# Reading a nanobody interface on a bacterial addiction module toxin

The target was a bacterial addiction module toxin: MWEVLESRLCKRQLKRAPKEVVKQYEAWKEVVQASGPRALRLIPGYRDHALKGEWKGARSSYLTKKWRVLYVVEGDRFEVLVLEVNPHDY

The starting binder was a 118-residue nanobody: EVQLVESGGGLVQPGGSLRLSCAASGFTLDDYIMSWVRQAPGKGLEWIGRIFDPDFKNYNPSLKSLVTISRDNSKNTLYLQMNSLRAEDTATYYCARSLGIDAPMDYWGQGTTVTVSS

Structure prediction before any mutation:
């Protein structure tokens, strides 16, 4: 069983997010908790991918057209830490 | 109201070290991404690094070996430790807040000036 942990930044961002984004995030978390973060790669709509450069070691999934989840995987502990849930259309 | 106040700048000799502080009021540092940015005289802004909860840090690769960002949540204060300072590190140093990784910085301090000179 995988655990999803949330940063304080992530929690603040979710409080301000549209209800549809929060709903999609909860569905995303259920996938991770039930099947682990690798299962995200099997769901084409998430477009789950590894980040490069300054974010090497982190991953991103789409929740909606604009909103992304940024997270890191602690595989030895079966933990995912969500760093941010935020839009990318600045 | 949100304020960021940098301090600790001054004159330092090449090879020296300096720790800058950024006192925050009107918000909790731990809830946001906090960054250090500098501007050398006549130059553009140069991003130094960021810190956010739980203790995630990213640094400009060209500065990574010279700087360390930290915070003290009990004082709501952000720090920048700089070592092995060179003349090219002469700049005004700012702390700034952002609401997300790709979000613009919404509040800036007034800056503190560091001069590295013999």
């Amino acid at each position: 069983m995988w655990e999803v942990l949330e940063s304080r930044l992530c929690k603040r961002q979710l409080k301000r997010a549209p209800k549809e984004v929060v709903k999609q995030y909860e569905a995303w978390k259920e996938v991770v908790q039930a099947s682990g973060p690798r299962a995200l790669r099997l769901i084409p709509g998430y477009r789950d991918h590894a980040l490069k450069g300054e974010w090497k070691g982190a991953r991103s999934s789409y929740l909606t057209k604009k909103w992304r989840v940024l997270y890191v995987v602690e595989g030895d502990r079966f933990e995912v830490l969500v760093l941010e849930v935020n839009p990318h259309d600045y | 109201e949100v304020q960021l106040v940098e301090s600790g700048g001054g004159l330092v000799q090449p090879g020296g070290s300096l720790r800058l502080s950024c006192a925050a009021s009107g918000f909790t540092l731990d809830d946001y991404i906090m960054s250090w940015v500098r501007q050398a005289p006549g130059k553009g802004l140069e991003w130094i690094g960021r810190i956010f909860d739980p203790d995630f840090k990213n640094y400009n690769p060209s500065l990574k070996s010279l700087v360390t960002i930290s915070r003290d949540n009990s004082k709501n204060t952000l720090y920048l430790q700089m070592n092995s300072l060179r003349a090219e590190d002469t700049a005004t140093y700012y702390c700034a807040r952002s609401l997300g990784i790709d979000a613009p910085m919404d509040y800036w301090g007034q800056g503190t000036t560091v001069t590295v000179s013999s």

The site centred on a hydrophobic patch formed by the toxin's loop residue W55 and strand residues L70, V72, L81 and L83. Around it lay the acidic E54 and E84, a helix carrying R8, L9, R12 and Q13, and a terminal loop with H88 and Y90. Both chains are numbered sequentially, without an antibody numbering scheme. All structures and binding outcomes here were computed, and none was checked by experiment.

## 1. F52V/L99E

In the starting binder, F52 of CDR2 rested against target W55 and L83, while L99 of CDR3 made backbone hydrogen bonds to target R12 and Q13. For the F52V/L99E variant, predicted affinity rose sharply, making it the current lead.

V52 kept both hydrophobic partners, and E99 added a salt bridge to R12 alongside the backbone bonds. Binder D53 moved from target R8 to L81, and binder D102 paired with target R68. Charge complementarity and a better fit may both have helped, but the edits were not tested separately.

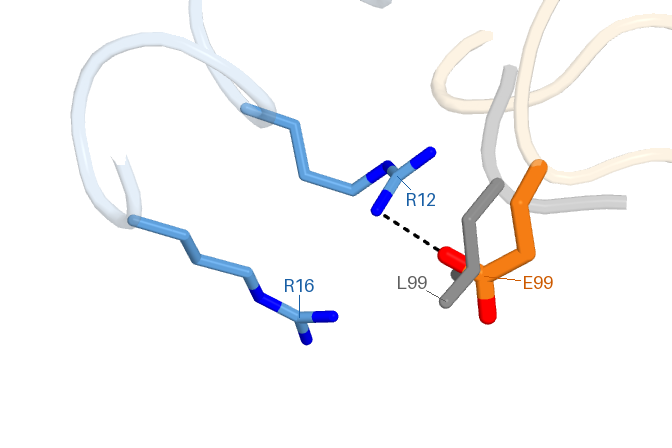
L99E near target R12 and R16, with the old side chain gray, the new one orange and target residues blue. The close-ups each come from a single predicted structure, whose polar contacts are dashed; a bond that most other predictions lack is treated as absent in the text.

## 2. R50H

R50 in CDR2 formed a salt bridge with target E54 and leaned on W55. Computed against the current lead, R50H was neutral for binding and was not kept. Histidine touched both residues and hydrogen-bonded to the E54 backbone, which may have compensated for the missing salt bridge.

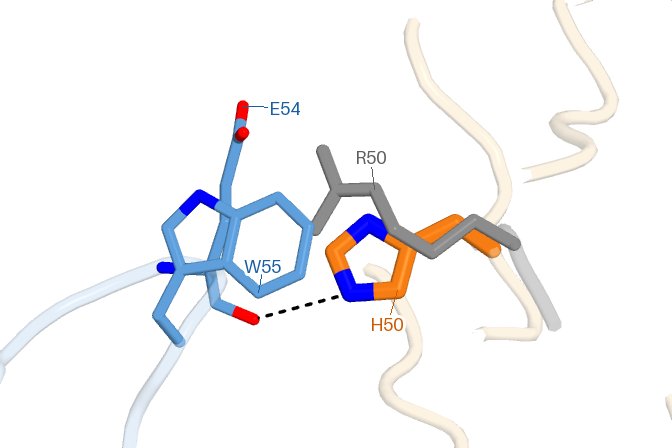
R50H beside target E54 and W55.

## 3. N58L

N58 in CDR2 hydrogen-bonded to the backbone of target E54. The N58L mutant showed diminished predicted binding. Leucine contacted target W55 instead, apparently a poor exchange for a polar contact with the loop.

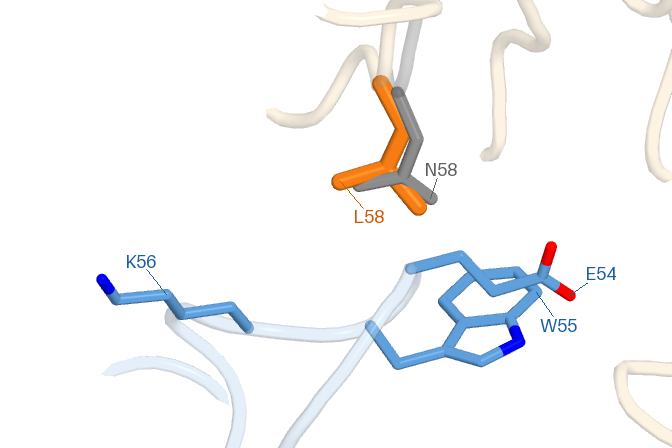
N58L with target E54, W55 and K56.

## 4. G100P

G100 in CDR3 only grazed target Q13, E84 and N86. Swapping in proline left a much weaker predicted binder. No reliable bound structure emerged, so contacts could not explain the loss. Proline may have disallowed the backbone shape that neighbouring residues needed for their hydrogen bonds.

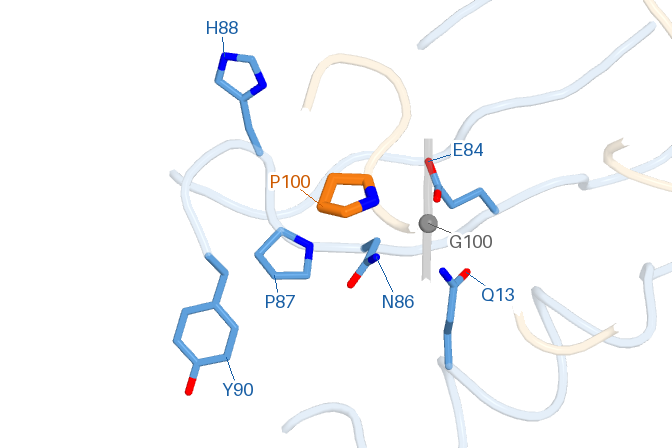
G100P among target Q13, E84, N86 and H88.

## 5. R50W

This edit put tryptophan in place of the CDR2 arginine that engaged target E54 and W55. Owing to R50W, the modelled complex weakened greatly. W50 retained W55 but, unlike histidine, offered E54 no polar partner, and binder E99 lost its backbone bond to target R12. The bulky ring probably disturbed the fit beyond its own position.

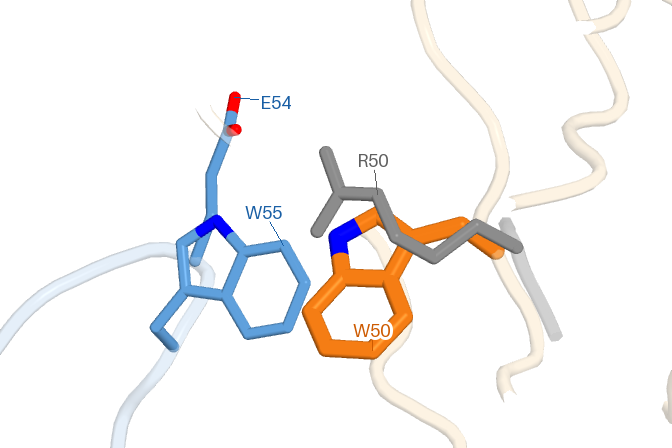
R50W beside target E54 and W55.

## 6. F56W

F56 in CDR2 lay against target W55, V72 and L83. For the F56W variant, predicted affinity stayed about level, and the current lead stood. Tryptophan kept V72 and L83 and exchanged W55 for G57, suggesting room for a larger ring. Binder N58 lost its bond to target E54, so that bond alone may not explain the N58L result.

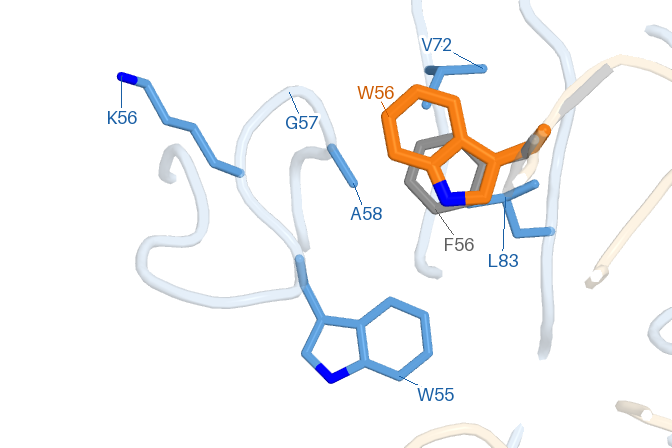
F56W with target W55, G57, V72 and L83.

## 7. V52T

Binder V52 sat on target W55 and L83. Computed against the current lead, V52T was strongly negative for binding. Threonine kept only L83, and binder E99 lost its backbone bond to target R12. Because threonine and valine are similar in size, the likely cost was placing a hydroxyl against a hydrophobic surface.

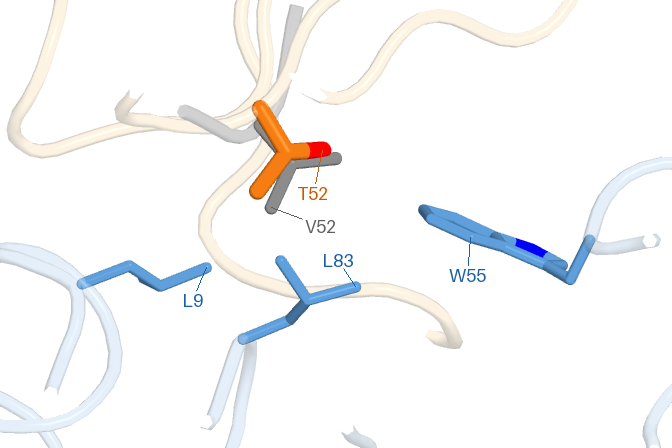
V52T near target L9, W55 and L83.

## 8. F56R/E99M

Binder F56 covered target W55, V72 and L83, while E99 bonded to target R12 and Q13. In the F56R/E99M mutant, predicted binding was severely diminished. The complex could not be modelled with confidence. Putting charge on the hydrophobic patch and removing the acid beside R12 were both plausible causes, and this variant could not separate them.

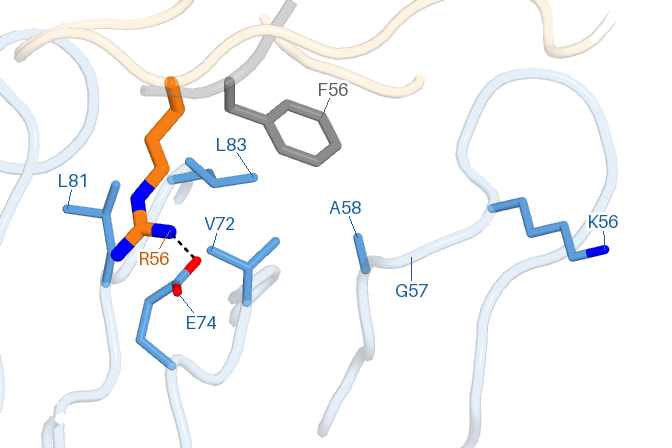
F56R with target V72, E74, L81 and L83.

## 9. E99Y

Binder E99 combined backbone bonds to target R12 and Q13 with a salt bridge to R12. Swapping in tyrosine gave a weaker predicted binder. The backbone bonds survived and the ring reached target N86, but the salt bridge was gone, suggesting that the negative charge was useful here.

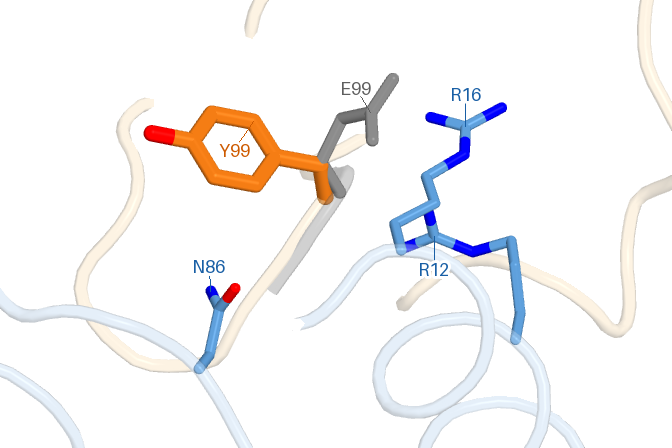
E99Y near target R12, R16 and N86.

## 10. F56Y

This edit added a hydroxyl to the CDR2 ring lying on target W55, V72 and L83. With F56Y, the modelled complex held about as well as before, and phenylalanine stayed. Tyrosine kept those contacts, touched target A58 and hydrogen-bonded to the backbones of W55 and K56. The new bonds may only have repaid the cost of displacing water.

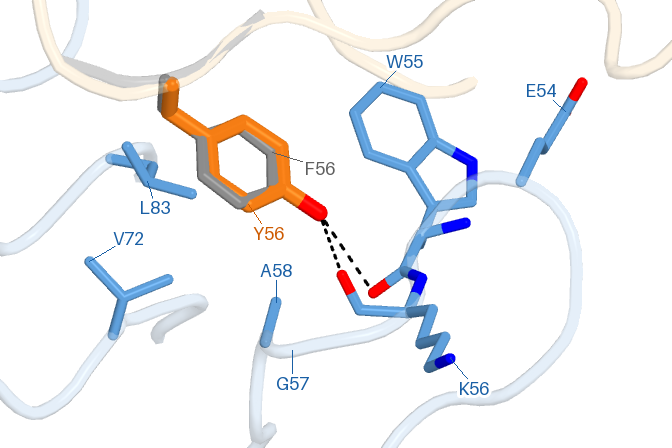
F56Y with target W55, K56, A58, V72 and L83.

## 11. F56L/I101W

Binder F56 contacted target W55, V72 and L83; I101 in CDR3 touched target W55, L70 and E84, with a backbone hydrogen bond to E84. For the F56L/I101W variant, predicted affinity fell steeply. With no trustworthy model of the complex, neither edit could be singled out, although altering two partners of W55 together may have disrupted its packing.

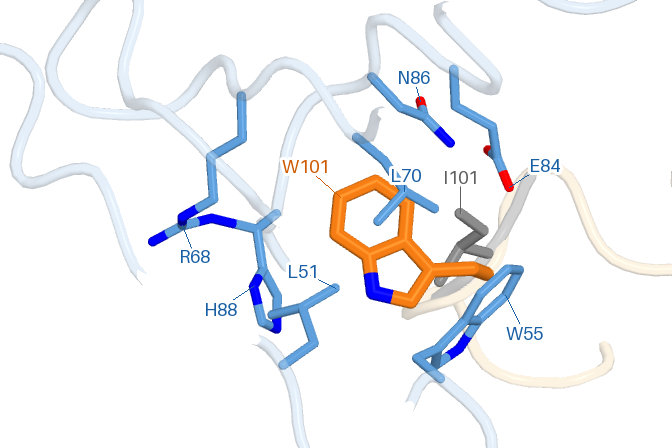
I101W among target W55, L70 and E84.

## 12. Y32Q

Y32 in CDR1 rested against target R12. Computed against the current lead, Y32Q was negative for binding. Glutamine merely brushed target L9 and R12, and binder D31, E99 and D102 lost their salt bridges to target R8, R12 and R68, respectively. The ring probably helped position R12 and the surrounding loops.

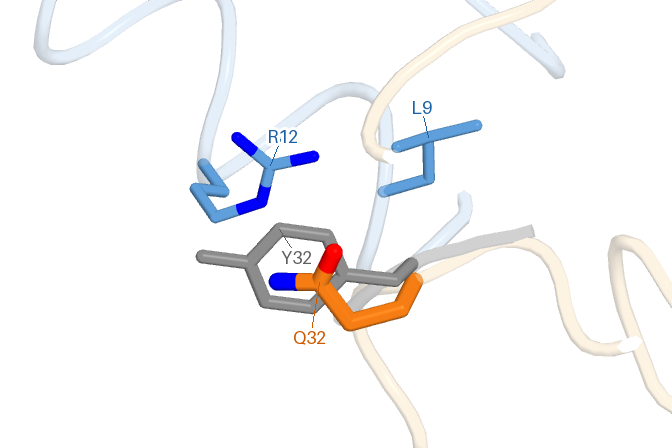
Y32Q beside target L9 and R12.

## 13. D55M

D55 in CDR2 made only glancing contact with target L81. In the D55M mutant, predicted binding was preserved, and the edit was not carried forward. Methionine was just as peripheral, which probably explained the indifference to its chemistry.

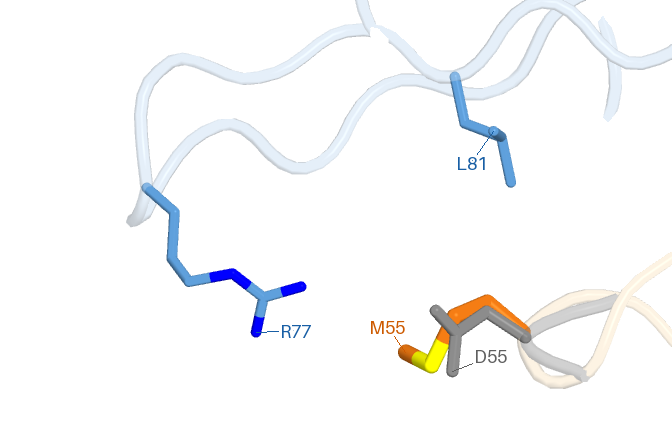
D55M near target R77 and L81.

## 14. I101W

Here binder I101, which contacted target W55, L70 and E84, was changed alone. Swapping in tryptophan left a weaker predicted binder. The ring reached target L51, R68 and H88 and kept the backbone bond, but packing against E84 and the salt bridge from binder D102 to R68 were lost. Its rigid bulk probably fitted poorly. The loss was smaller than with F56L/I101W, implying that F56L had added to the damage there.

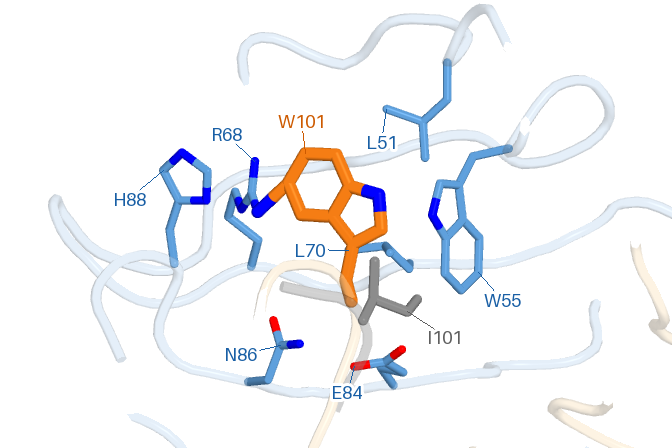
I101W with target L51, W55, R68, L70, E84 and H88.

## 15. I101R

Arginine replaced the same isoleucine, between target W55, L70 and E84. Owing to I101R, the modelled complex strengthened, and this variant became the current lead. R101 lay along target L51, W55 and L70, kept the backbone bond and added a salt bridge to E84, although binder D102 again lost R68. A flexible chain with a positive tip seemed to suit a hydrophobic surface bordered by an acid.

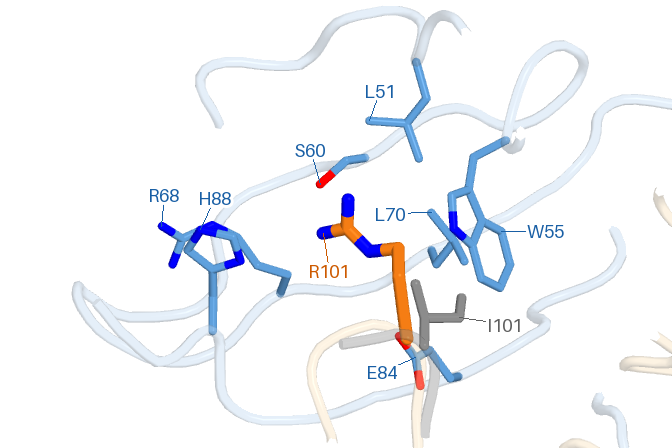
I101R with target L51, W55, L70 and E84.

## 16. D31E

D31 in CDR1 formed a salt bridge with target R8 and met R12 through packing and a backbone hydrogen bond. For the D31E variant, predicted affinity rose over the current lead, and the edit was kept. Glutamate preserved those interactions and also lay against R8, so its extra methylene probably gave a more comfortable reach.

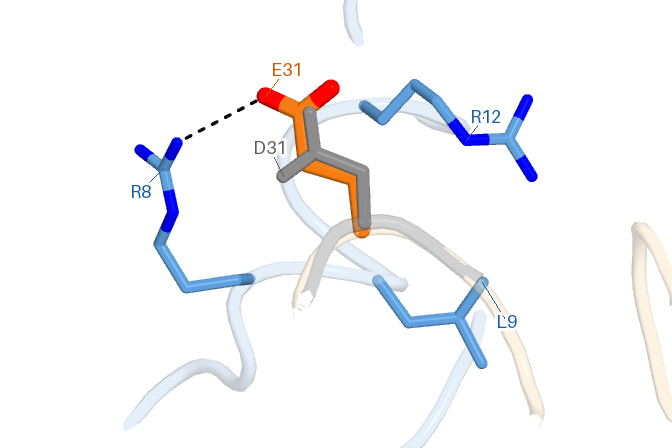
D31E beside target R8, L9 and R12.

## The best design and what the target wants

The best design carried D31E/F52V/L99E/I101R and was predicted to bind far better than the start: EVQLVESGGGLVQPGGSLRLSCAASGFTLDEYIMSWVRQAPGKGLEWIGRIVDPDFKNYNPSLKSLVTISRDNSKNTLYLQMNSLRAEDTATYYCARSEGRDAPMDYWGQGTTVTVSS

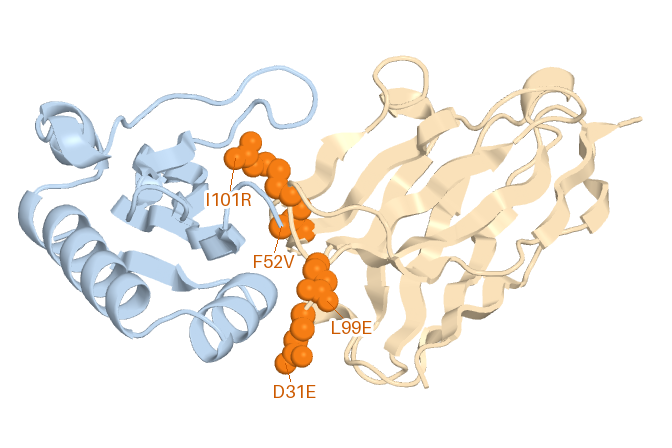
The final complex, with the target pale blue, the binder pale orange and side chains that differ from the start as orange spheres.

Its interface was modelled with confidence. Binder D30 and E31 both formed salt bridges with target R8. E99 and R101 kept their backbone bonds, but their earlier salt bridges were absent, so those particular pairings remained uncertain.

Against the toxin's basic helix, the predictions favored glutamate at binder positions 31 and 99, with tyrosine at 32 supporting target R12. On the hydrophobic patch they favored a compact nonpolar residue at 52 and an aromatic at 56, where phenylalanine, tyrosine and tryptophan served about equally. Beside target E54 they favored polar partners, arginine or histidine at 50 and asparagine at 58, and near target E84 they preferred arginine at 101.

The predictions argued against proline at 100, threonine at 52 and tryptophan at 50 or 101. Overall, they rewarded side chains matched to the local shape and polarity more than side chains that simply touched more of the toxin.